A tyrosine on one of the target's helices lies where all three heavy-chain loops of an antibody Fv meet, flanked by acidic residues. The target is a bacterial gamma-glutamylcyclotransferase AIG2-like domain-containing protein.

Target sequence: MAELLFSYGTLRQRDVQLSTFGRELNGSDDAIVGYRLGWVTITDPHVIETSGSDRHPILKSGTPEDAVDGSVFEITDAELVAADEYEVDDYQRVQVPLRSGRQAWVYVFAG

Starting antibody: VH: QVQLVQSGAEVKKPGSSVKVSCKASGGTLRKYTVSWVRQAPGQGLEYLGYINQVFDVTNYNEKFKGRVTITADKSTSTAYMELSSLRSEDTAVYYCARDRARLRAPNEGFDVWGQGTMVTVSS VL: DVVMTQSPLSLPVTLGQPASISCRSSQSVLDSNGVSSLNWFQQRPGQSPRRLIYKASNRASGVPDRFSGSGSGTDFTLKISRVEAEDVGVYYCMQNYHLPYTFGQGTKLEIK

In silico complex, binder last:
Amino acid sequence: MAELLFSYGTLRQRDVQLSTFGRELNGSDDAIVGYRLGWVTITDPHVIETSGSDRHPILKSGTPEDAVDGSVFEITDAELVAADEYEVDDYQRVQVPLRSGRQAWVYVFAG
Amino acid sequence: QVQLVQSGAEVKKPGSSVKVSCKASGGTLRKYTVSWVRQAPGQGLEYLGYINQVFDVTNYNEKFKGRVTITADKSTSTAYMELSSLRSEDTAVYYCARDRARLRAPNEGFDVWGQGTMVTVSS
Amino acid sequence: DVVMTQSPLSLPVTLGQPASISCRSSQSVLDSNGVSSLNWFQQRPGQSPRRLIYKASNRASGVPDRFSGSGSGTDFTLKISRVEAEDVGVYYCMQNYHLPYTFGQGTKLEIK
């Protein structure tokens, strides 16, 4: 069974797909409407250590005209479980409607 | 600061095996792919393969197919590379390196390397 | 396997002068998003490699701004605007687009 995972970040790059999933992902362009992309600077040393960065993109509520462009990837249930484990300290997974009308999972900053 | 600390130098006989460890100190290997690279004396760098322990993915350079096994232990933040059926041409310094492949944020790639492990294969 | 060819293999440079190293891949490493999976590493004598550049032109954290990368697809260049004594070492390009990942032969930079 295929799951849909939306990404506005580096998952769109082949090297990321290979080094994490071991394969090129089947993807297409889409967008999350009603949101805008922001950044948060993390000062908690524990969070920085586990995430490897003091800067994190976050999805912020926006106007109906706002959108975050990205790509939607077909992944397996097993791959989605692995992705949850990969993100567990920093992000949580939610399902959102996309511009295309599809439903997709996206990771949002859990802080 | 994160460091990758590798096991010590080894002297091996042809036909035997070696297992090199790579332990993260001051950090984690979760969210990272661990790669193994070797360098024969006076020579360039040669890629052996990688493991992503969270996605349960391994990939091996087919030049070493059947002789290289890469594993990881999540509980100890340690990755391992085992090379079997050793030959004199396997004499090299073996490095581990972690490669951060972030799903949603900027990714810098091979950000930390181990100190290297000299493996000498001689009769 | 993708062959990565560096030029020159030996690069004597006068302190304070620019240096340039070429890397050519036998196959394109450019993805459909316009990102080239090409990295540059520095290995100082007796040390582990150190990342300088990733994705062709992005400078790694902590790397001086005198280092820059350029190129796309198959042809890539590492430049050092003003060579310093600490820049002595061997420089490697590496592609991580095609499996197995492959390195160039290395370029040994020396001070004249």

Every structure and binding effect here is predicted by computer, not measured at the bench. Antibody residues carry H: or L: for the heavy or light chain and are numbered sequentially along each. Target residues, such as that tyrosine, Tyr86, have no prefix. Each round edits the baseline, the best design so far.

What happens on changing H:Lys31 to Met and L:Tyr101 to Met? The lysine forms a salt bridge with Asp90 and hydrogen-bonds to Tyr86 through its backbone, while L:Tyr101 only grazes Leu18 and Ser19. Predicted affinity decreases sharply, and the baseline stays. No reliable bound arrangement emerges, so there are no new contacts to inspect. Losing a positive charge beside an acidic loop is a plausible cause, but either edit could be responsible.

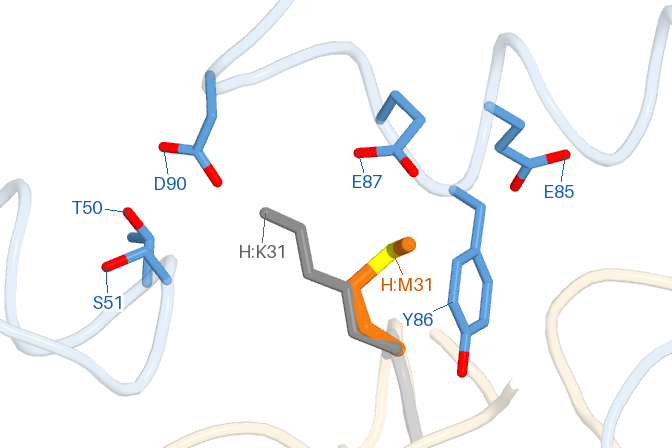
H:Lys31 to Met, overlaid on the earlier pose near Tyr86 and Asp90, with the old side chain gray, the new one orange and target residues blue. In every panel, a dashed line is a polar contact in that particular model; only those that persist from model to model count as bonds in the text.

How does the antibody respond to H:Phe55 to Val with H:Leu103 to Met? Both original side chains rest against Thr20, Ala83 and Tyr86, and the phenylalanine also reaches Phe21 and Ala82. The pair is predicted to impair binding severely and is dropped. The variant cannot be placed on the target with confidence. Shrinking one side chain and making its partner more flexible may loosen their shared hydrophobic patch.

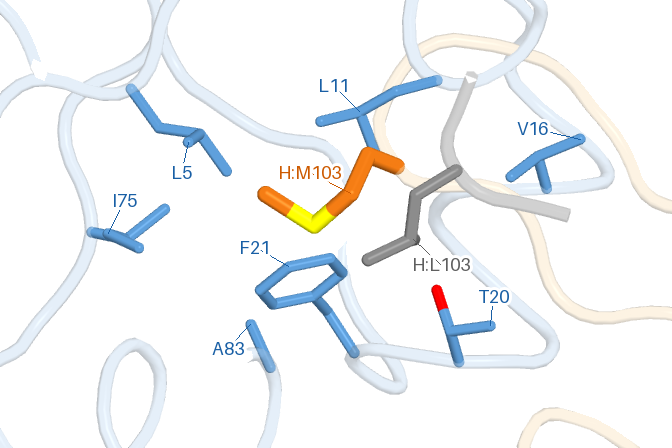
H:Leu103 to Met, overlaid on the earlier pose among Leu11, Thr20, Phe21 and Ala83.

What about H:Val54 to Tyr alone? The valine sits against Ala82, Glu85 and Tyr86. This edit is computed to be highly unfavorable, so valine stays. The binding mode becomes uncertain, perhaps because a position so close to the helix has no room for an aromatic ring.

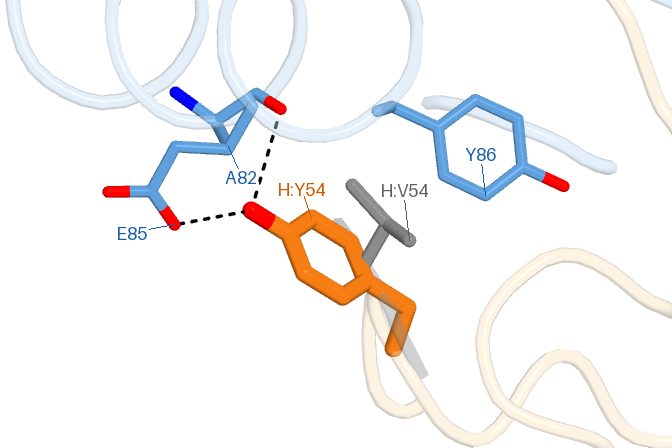
H:Val54 to Tyr beside Ala82, Glu85 and Tyr86.

What follows from H:Gly27 to Tyr with L:Lys55 to His? The glycine has no lasting contact with the target, whereas the lysine lies against Gln13, hydrogen-bonds to it and forms a salt bridge with Asp15. The variant is a much poorer predicted binder and is set aside. Its placement is unresolved. A shorter, mostly neutral histidine would probably lose the salt bridge, though replacing glycine could also distort the heavy-chain loop.

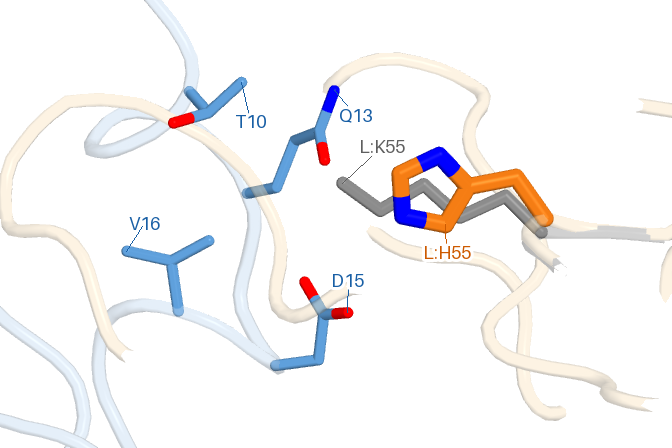
L:Lys55 to His, overlaid on the earlier pose near Gln13 and Asp15.

What does H:Thr33 to His do? The threonine touches Ser19 and hydrogen-bonds to its backbone. Predicted affinity is essentially unchanged, and the baseline is retained. Histidine bonds to Tyr86 instead, and the antibody shifts: H:Tyr50 moves its hydrogen bond from the backbone of Leu18 to that of Ser19, H:Asn52 moves from Ser19 to Thr20, and H:Lys31 loses its bond to Tyr86. Gains and losses appear to cancel.

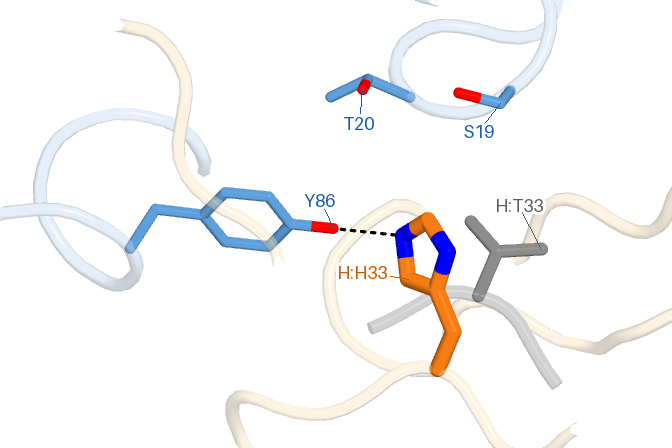
H:Thr33 to His near Ser19, Thr20 and Tyr86.

How does H:Ala101 to Ile fare? This alanine, in the third heavy-chain loop (CDR-H3), touches Val16, and its backbone hydrogen-bonds to Tyr86. The edit is expected to hurt greatly and is not kept. No dependable model of the complex results. Isoleucine may simply exceed the space available, pushing the loop out of position.

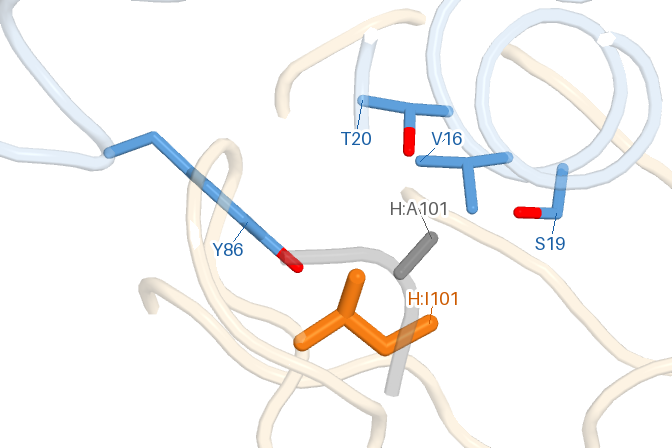
H:Ala101 to Ile among Val16, Ser19, Thr20 and Tyr86.

What comes of H:Arg104 to Gln with L:Val35 to Tyr? The arginine lies against Tyr91 and Tyr107 and hydrogen-bonds to the former, while the valine touches Gln13. Predicted affinity increases greatly, and both edits enter the baseline. Glutamine keeps those aromatic neighbors, adds Ser7 and Tyr8, and hydrogen-bonds to the backbones of Phe6 and Tyr8, while its own backbone pairs with that of Thr10. L:Tyr35 still touches Gln13. A compact amide that both donates and accepts hydrogen bonds probably suits this exposed backbone, although the round does not separate the two edits.

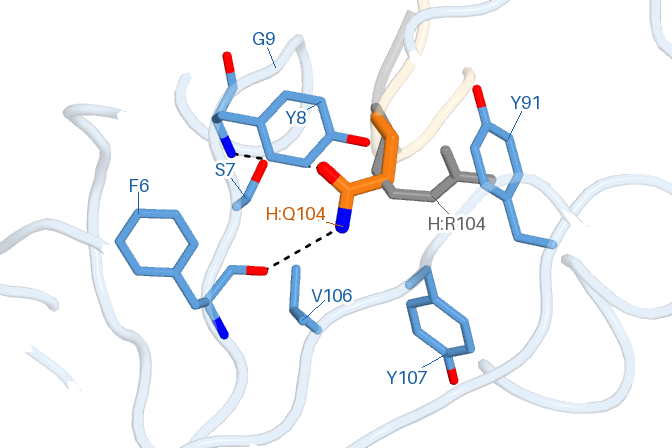
H:Arg104 to Gln near Phe6, Ser7, Tyr8, Tyr91 and Tyr107.

What is the effect of H:Leu103 to Phe? The leucine nestles among Thr20, Ala83, Tyr86 and Glu87, with its backbone bonded to Ser7, Leu11 and Glu87. The edit is predicted to improve binding and is carried forward. The ring keeps those neighbors and also packs against Leu11, Phe21 and Tyr107, while the backbone adds bonds to Thr10. Phenylalanine seems to fill this largely hydrophobic pocket more completely.

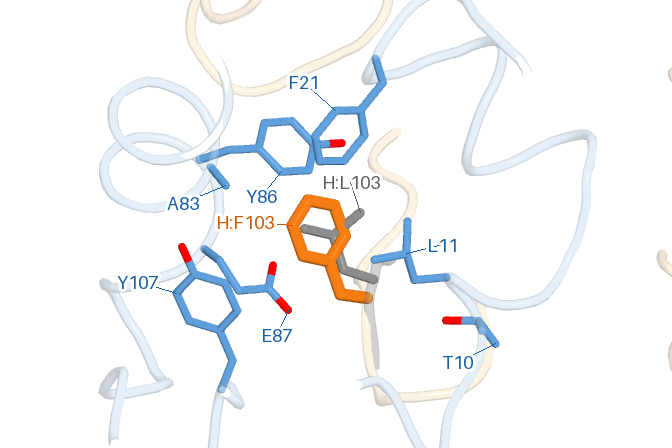
H:Leu103 to Phe among Leu11, Phe21, Ala83, Tyr86 and Tyr107.

Where do H:Val57 to Ile and H:Phe103 to Trp lead? The valine touches Gly22, and the phenylalanine occupies the pocket just described. Together the edits are computed to be unfavorable, so the baseline holds. Isoleucine adds contact with Phe21. Tryptophan stays in the pocket but loses Tyr107 and the backbone's bonds to Ser7, Leu11 and Glu87. The larger ring may nudge the loop out of alignment, though the isoleucine could contribute too.

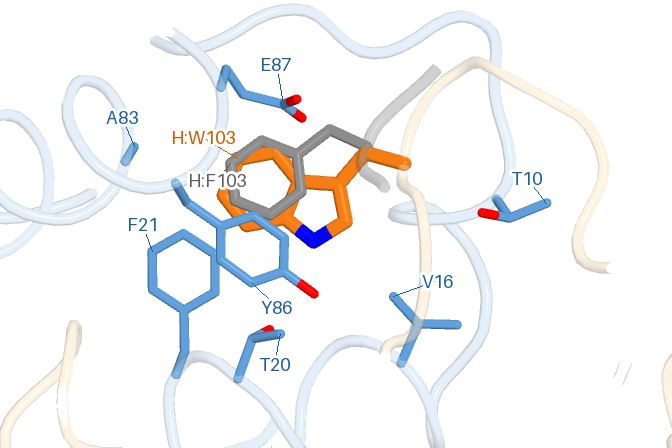
H:Phe103 to Trp among Thr20, Phe21, Ala83 and Tyr86.

What if the edits are H:Phe103 to Ala and H:Ala105 to Gln? The phenylalanine spans the pocket between Leu11 and Tyr86, while H:Ala105 touches His56 and bonds to Thr10 through its backbone. Predicted affinity decreases steeply, and neither edit is kept. H:Ala103 only brushes Thr10, Leu11 and Glu87. The glutamine hydrogen-bonds to His56 and the Ser51 backbone, but these polar contacts probably cannot repay the cost of an emptied pocket.

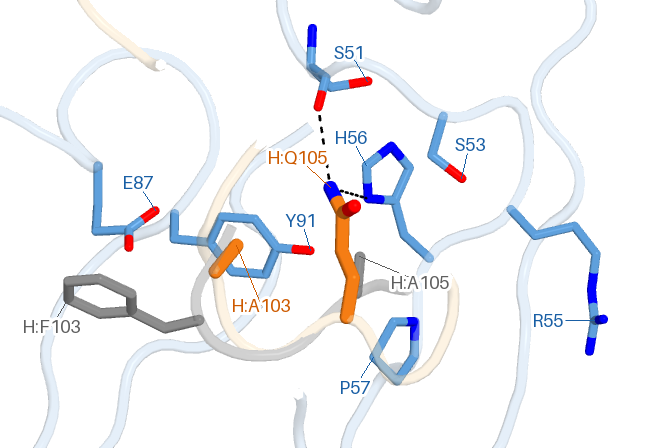
H:Phe103 to Ala and H:Ala105 to Gln, with Ser51, His56, Glu87 and Tyr91.

How do H:Asn107 to Ser and L:Asn96 to Ser play out? The heavy-chain asparagine lightly touches Thr10 and Val16, and the light-chain one contacts and hydrogen-bonds to Asp15. The result is a far poorer predicted binder, leaving the baseline in place. H:Ser107 makes no persistent contact, and L:Ser96 hardly reaches Asp15. Serine is probably too short to keep that bond, although these modest local losses do not fully explain so large an effect.

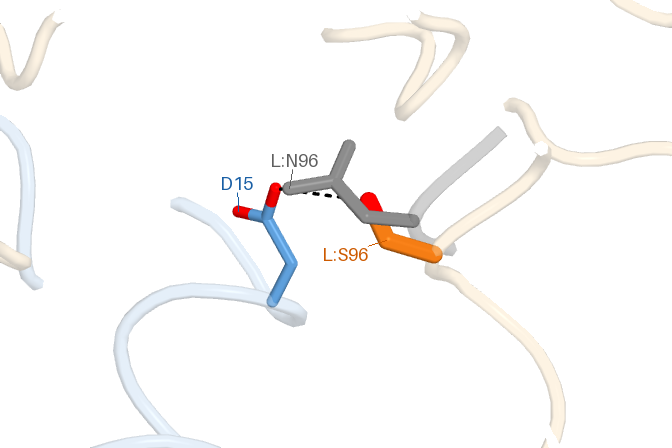
L:Asn96 to Ser beside Asp15.

What does H:Gln104 to Ser do by itself? In this baseline, glutamine touches Ser7, Tyr8, Pro57 and Tyr91, and hydrogen-bonds to Ser7 and the backbones of Tyr8, Gly9 and Tyr107. The edit is expected to hurt, so glutamine remains. Serine keeps Tyr91 and finds a bond to Glu87, but the rest of the network disappears, and H:Ala105 lets go of Thr10 and His56. Polarity alone seems insufficient without glutamine's reach and amide group.

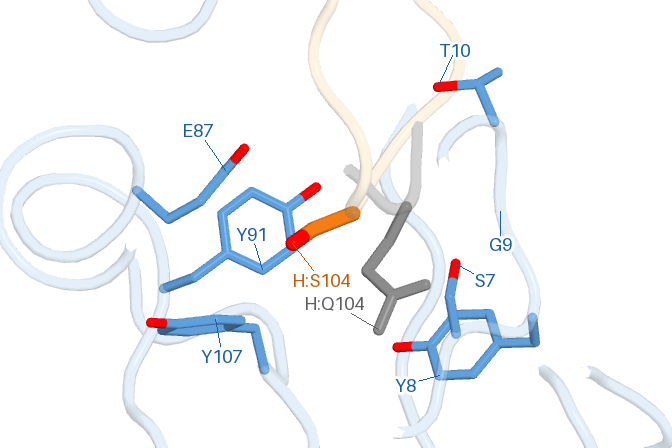
H:Gln104 to Ser near Ser7, Tyr8, Gly9, Glu87 and Tyr91.

What results from H:Ala101 to Val with H:Glu108 to His? The alanine still touches Val16 and bonds to Tyr86, while the glutamate rests on Ser53, near the similarly charged Asp54. The pair is computed to be favorable and joins the baseline. Valine adds contact with Thr20. Histidine lies against Ile48, Gly52 and Ser53 and hydrogen-bonds to the backbones of the latter two. Relief of charge repulsion and closer packing may both contribute. Valine apparently fits where the longer isoleucine did not, though the surrounding loop has also changed since then.

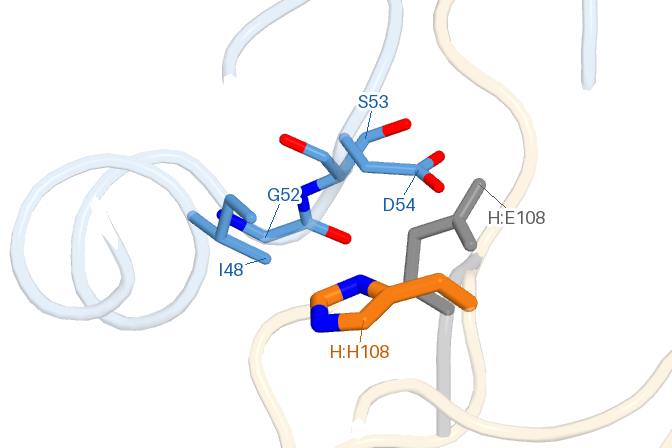
H:Glu108 to His near Ile48, Gly52, Ser53 and Asp54.

How about H:Lys31 to Phe with H:Arg100 to Gln? Both original residues now form salt bridges with Asp89. The lysine also bonds to the backbone of Val88, and the arginine to those of Thr50 and Tyr86. These edits are predicted to impair binding strongly and are discarded. Phenylalanine lies against Thr50, Ser51, Gly52 and Tyr86, and glutamine bonds to the Gly52 backbone, but both salt bridges vanish. As with the earlier loss of H:Lys31, this suggests that the acidic loop favors positive partners.

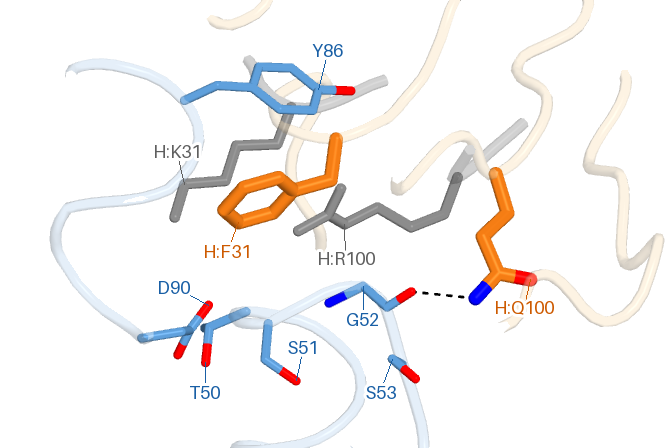
H:Lys31 to Phe and H:Arg100 to Gln near Thr50, Gly52 and Tyr86, with the earlier antibody overlaid on the new pose.

What happens with H:Phe103 to Leu and L:Asn33 to Leu? The phenylalanine fills its pocket beside Phe21, Ala83 and Tyr86, and the asparagine hydrogen-bonds to the Arg12 backbone. Predicted affinity decreases, and the baseline stands. H:Leu103 retains most pocket contacts but loses Ala83 and the bond to Ser7. L:Leu33 trades its hydrogen bond for contact with Gly9, Thr10 and Trp39. The earlier single edit favoring phenylalanine suggests that the pocket explains at least part of the decline.

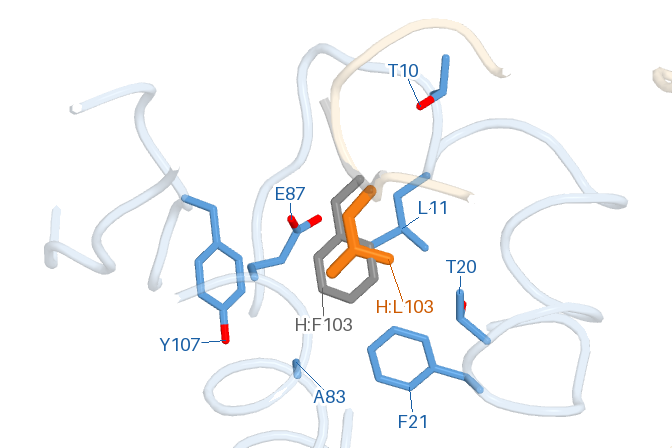
H:Phe103 to Leu among Leu11, Thr20, Phe21, Ala83 and Tyr107.

What do L:Ser37 to Ile and L:Lys55 to Ile bring? The serine just skims Asp15, while the lysine forms a salt bridge with it and hydrogen-bonds to Gln13. This variant is a poorer predicted binder and is not adopted. Neither isoleucine keeps a stable contact with the target. Hydrophobic side chains probably offer little to this polar edge, and they cannot replace the charge pairing.

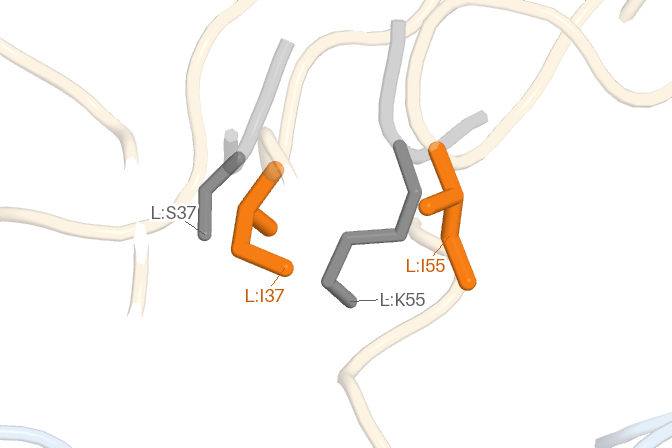
L:Ser37 to Ile and L:Lys55 to Ile, with the earlier antibody overlaid on the new pose and no target residue near enough to draw.

The best design overall, a far better predicted binder than the start, carries H:Ala101 to Val, H:Leu103 to Phe, H:Arg104 to Gln, H:Glu108 to His and L:Val35 to Tyr. Its interface is modelled with confidence.

Final antibody: VH: QVQLVQSGAEVKKPGSSVKVSCKASGGTLRKYTVSWVRQAPGQGLEYLGYINQVFDVTNYNEKFKGRVTITADKSTSTAYMELSSLRSEDTAVYYCARDRVRFQAPNHGFDVWGQGTMVTVSS VL: DVVMTQSPLSLPVTLGQPASISCRSSQSVLDSNGYSSLNWFQQRPGQSPRRLIYKASNRASGVPDRFSGSGSGTDFTLKISRVEAEDVGVYYCMQNYHLPYTFGQGTKLEIK

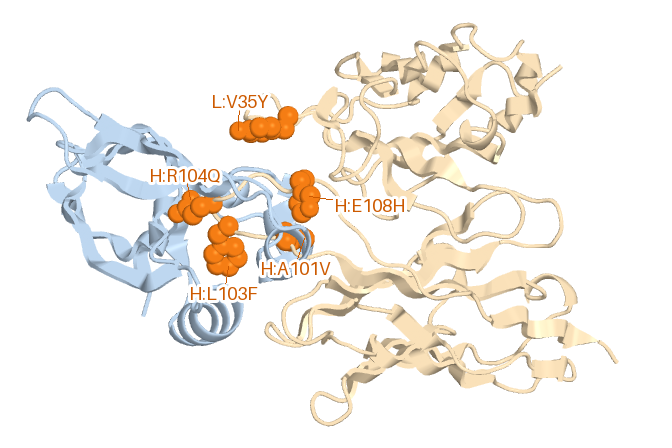
The whole final complex, with the target pale blue, the antibody pale orange and side chains that differ from the start as orange spheres.

Against this target, the predictions favor a closely fitted CDR-H3. The clearest evidence supports H:Phe103 in the pocket lined by Leu11, Phe21, Ala83 and Tyr86, and H:Gln104, whose amide reaches the backbone around Tyr8. A small hydrophobic H:Val101 and a nonacidic H:His108 near Asp54 are favored as a pair. The separate value of L:Tyr35 is unknown.

Around that core, the predictions favor compact H:Val54 and aromatic H:Phe55 against the Tyr86 helix, positive H:Lys31 and H:Arg100 facing Asp89, and L:Lys55 and L:Asn96 as charged and polar partners for Asp15, though most of this evidence comes from paired edits. They argue against excess bulk at H:54 or H:101, shrinking or enlarging H:Phe103, shortening side chains that reach hydrogen-bond partners, and exchanging salt bridges for hydrophobic contact.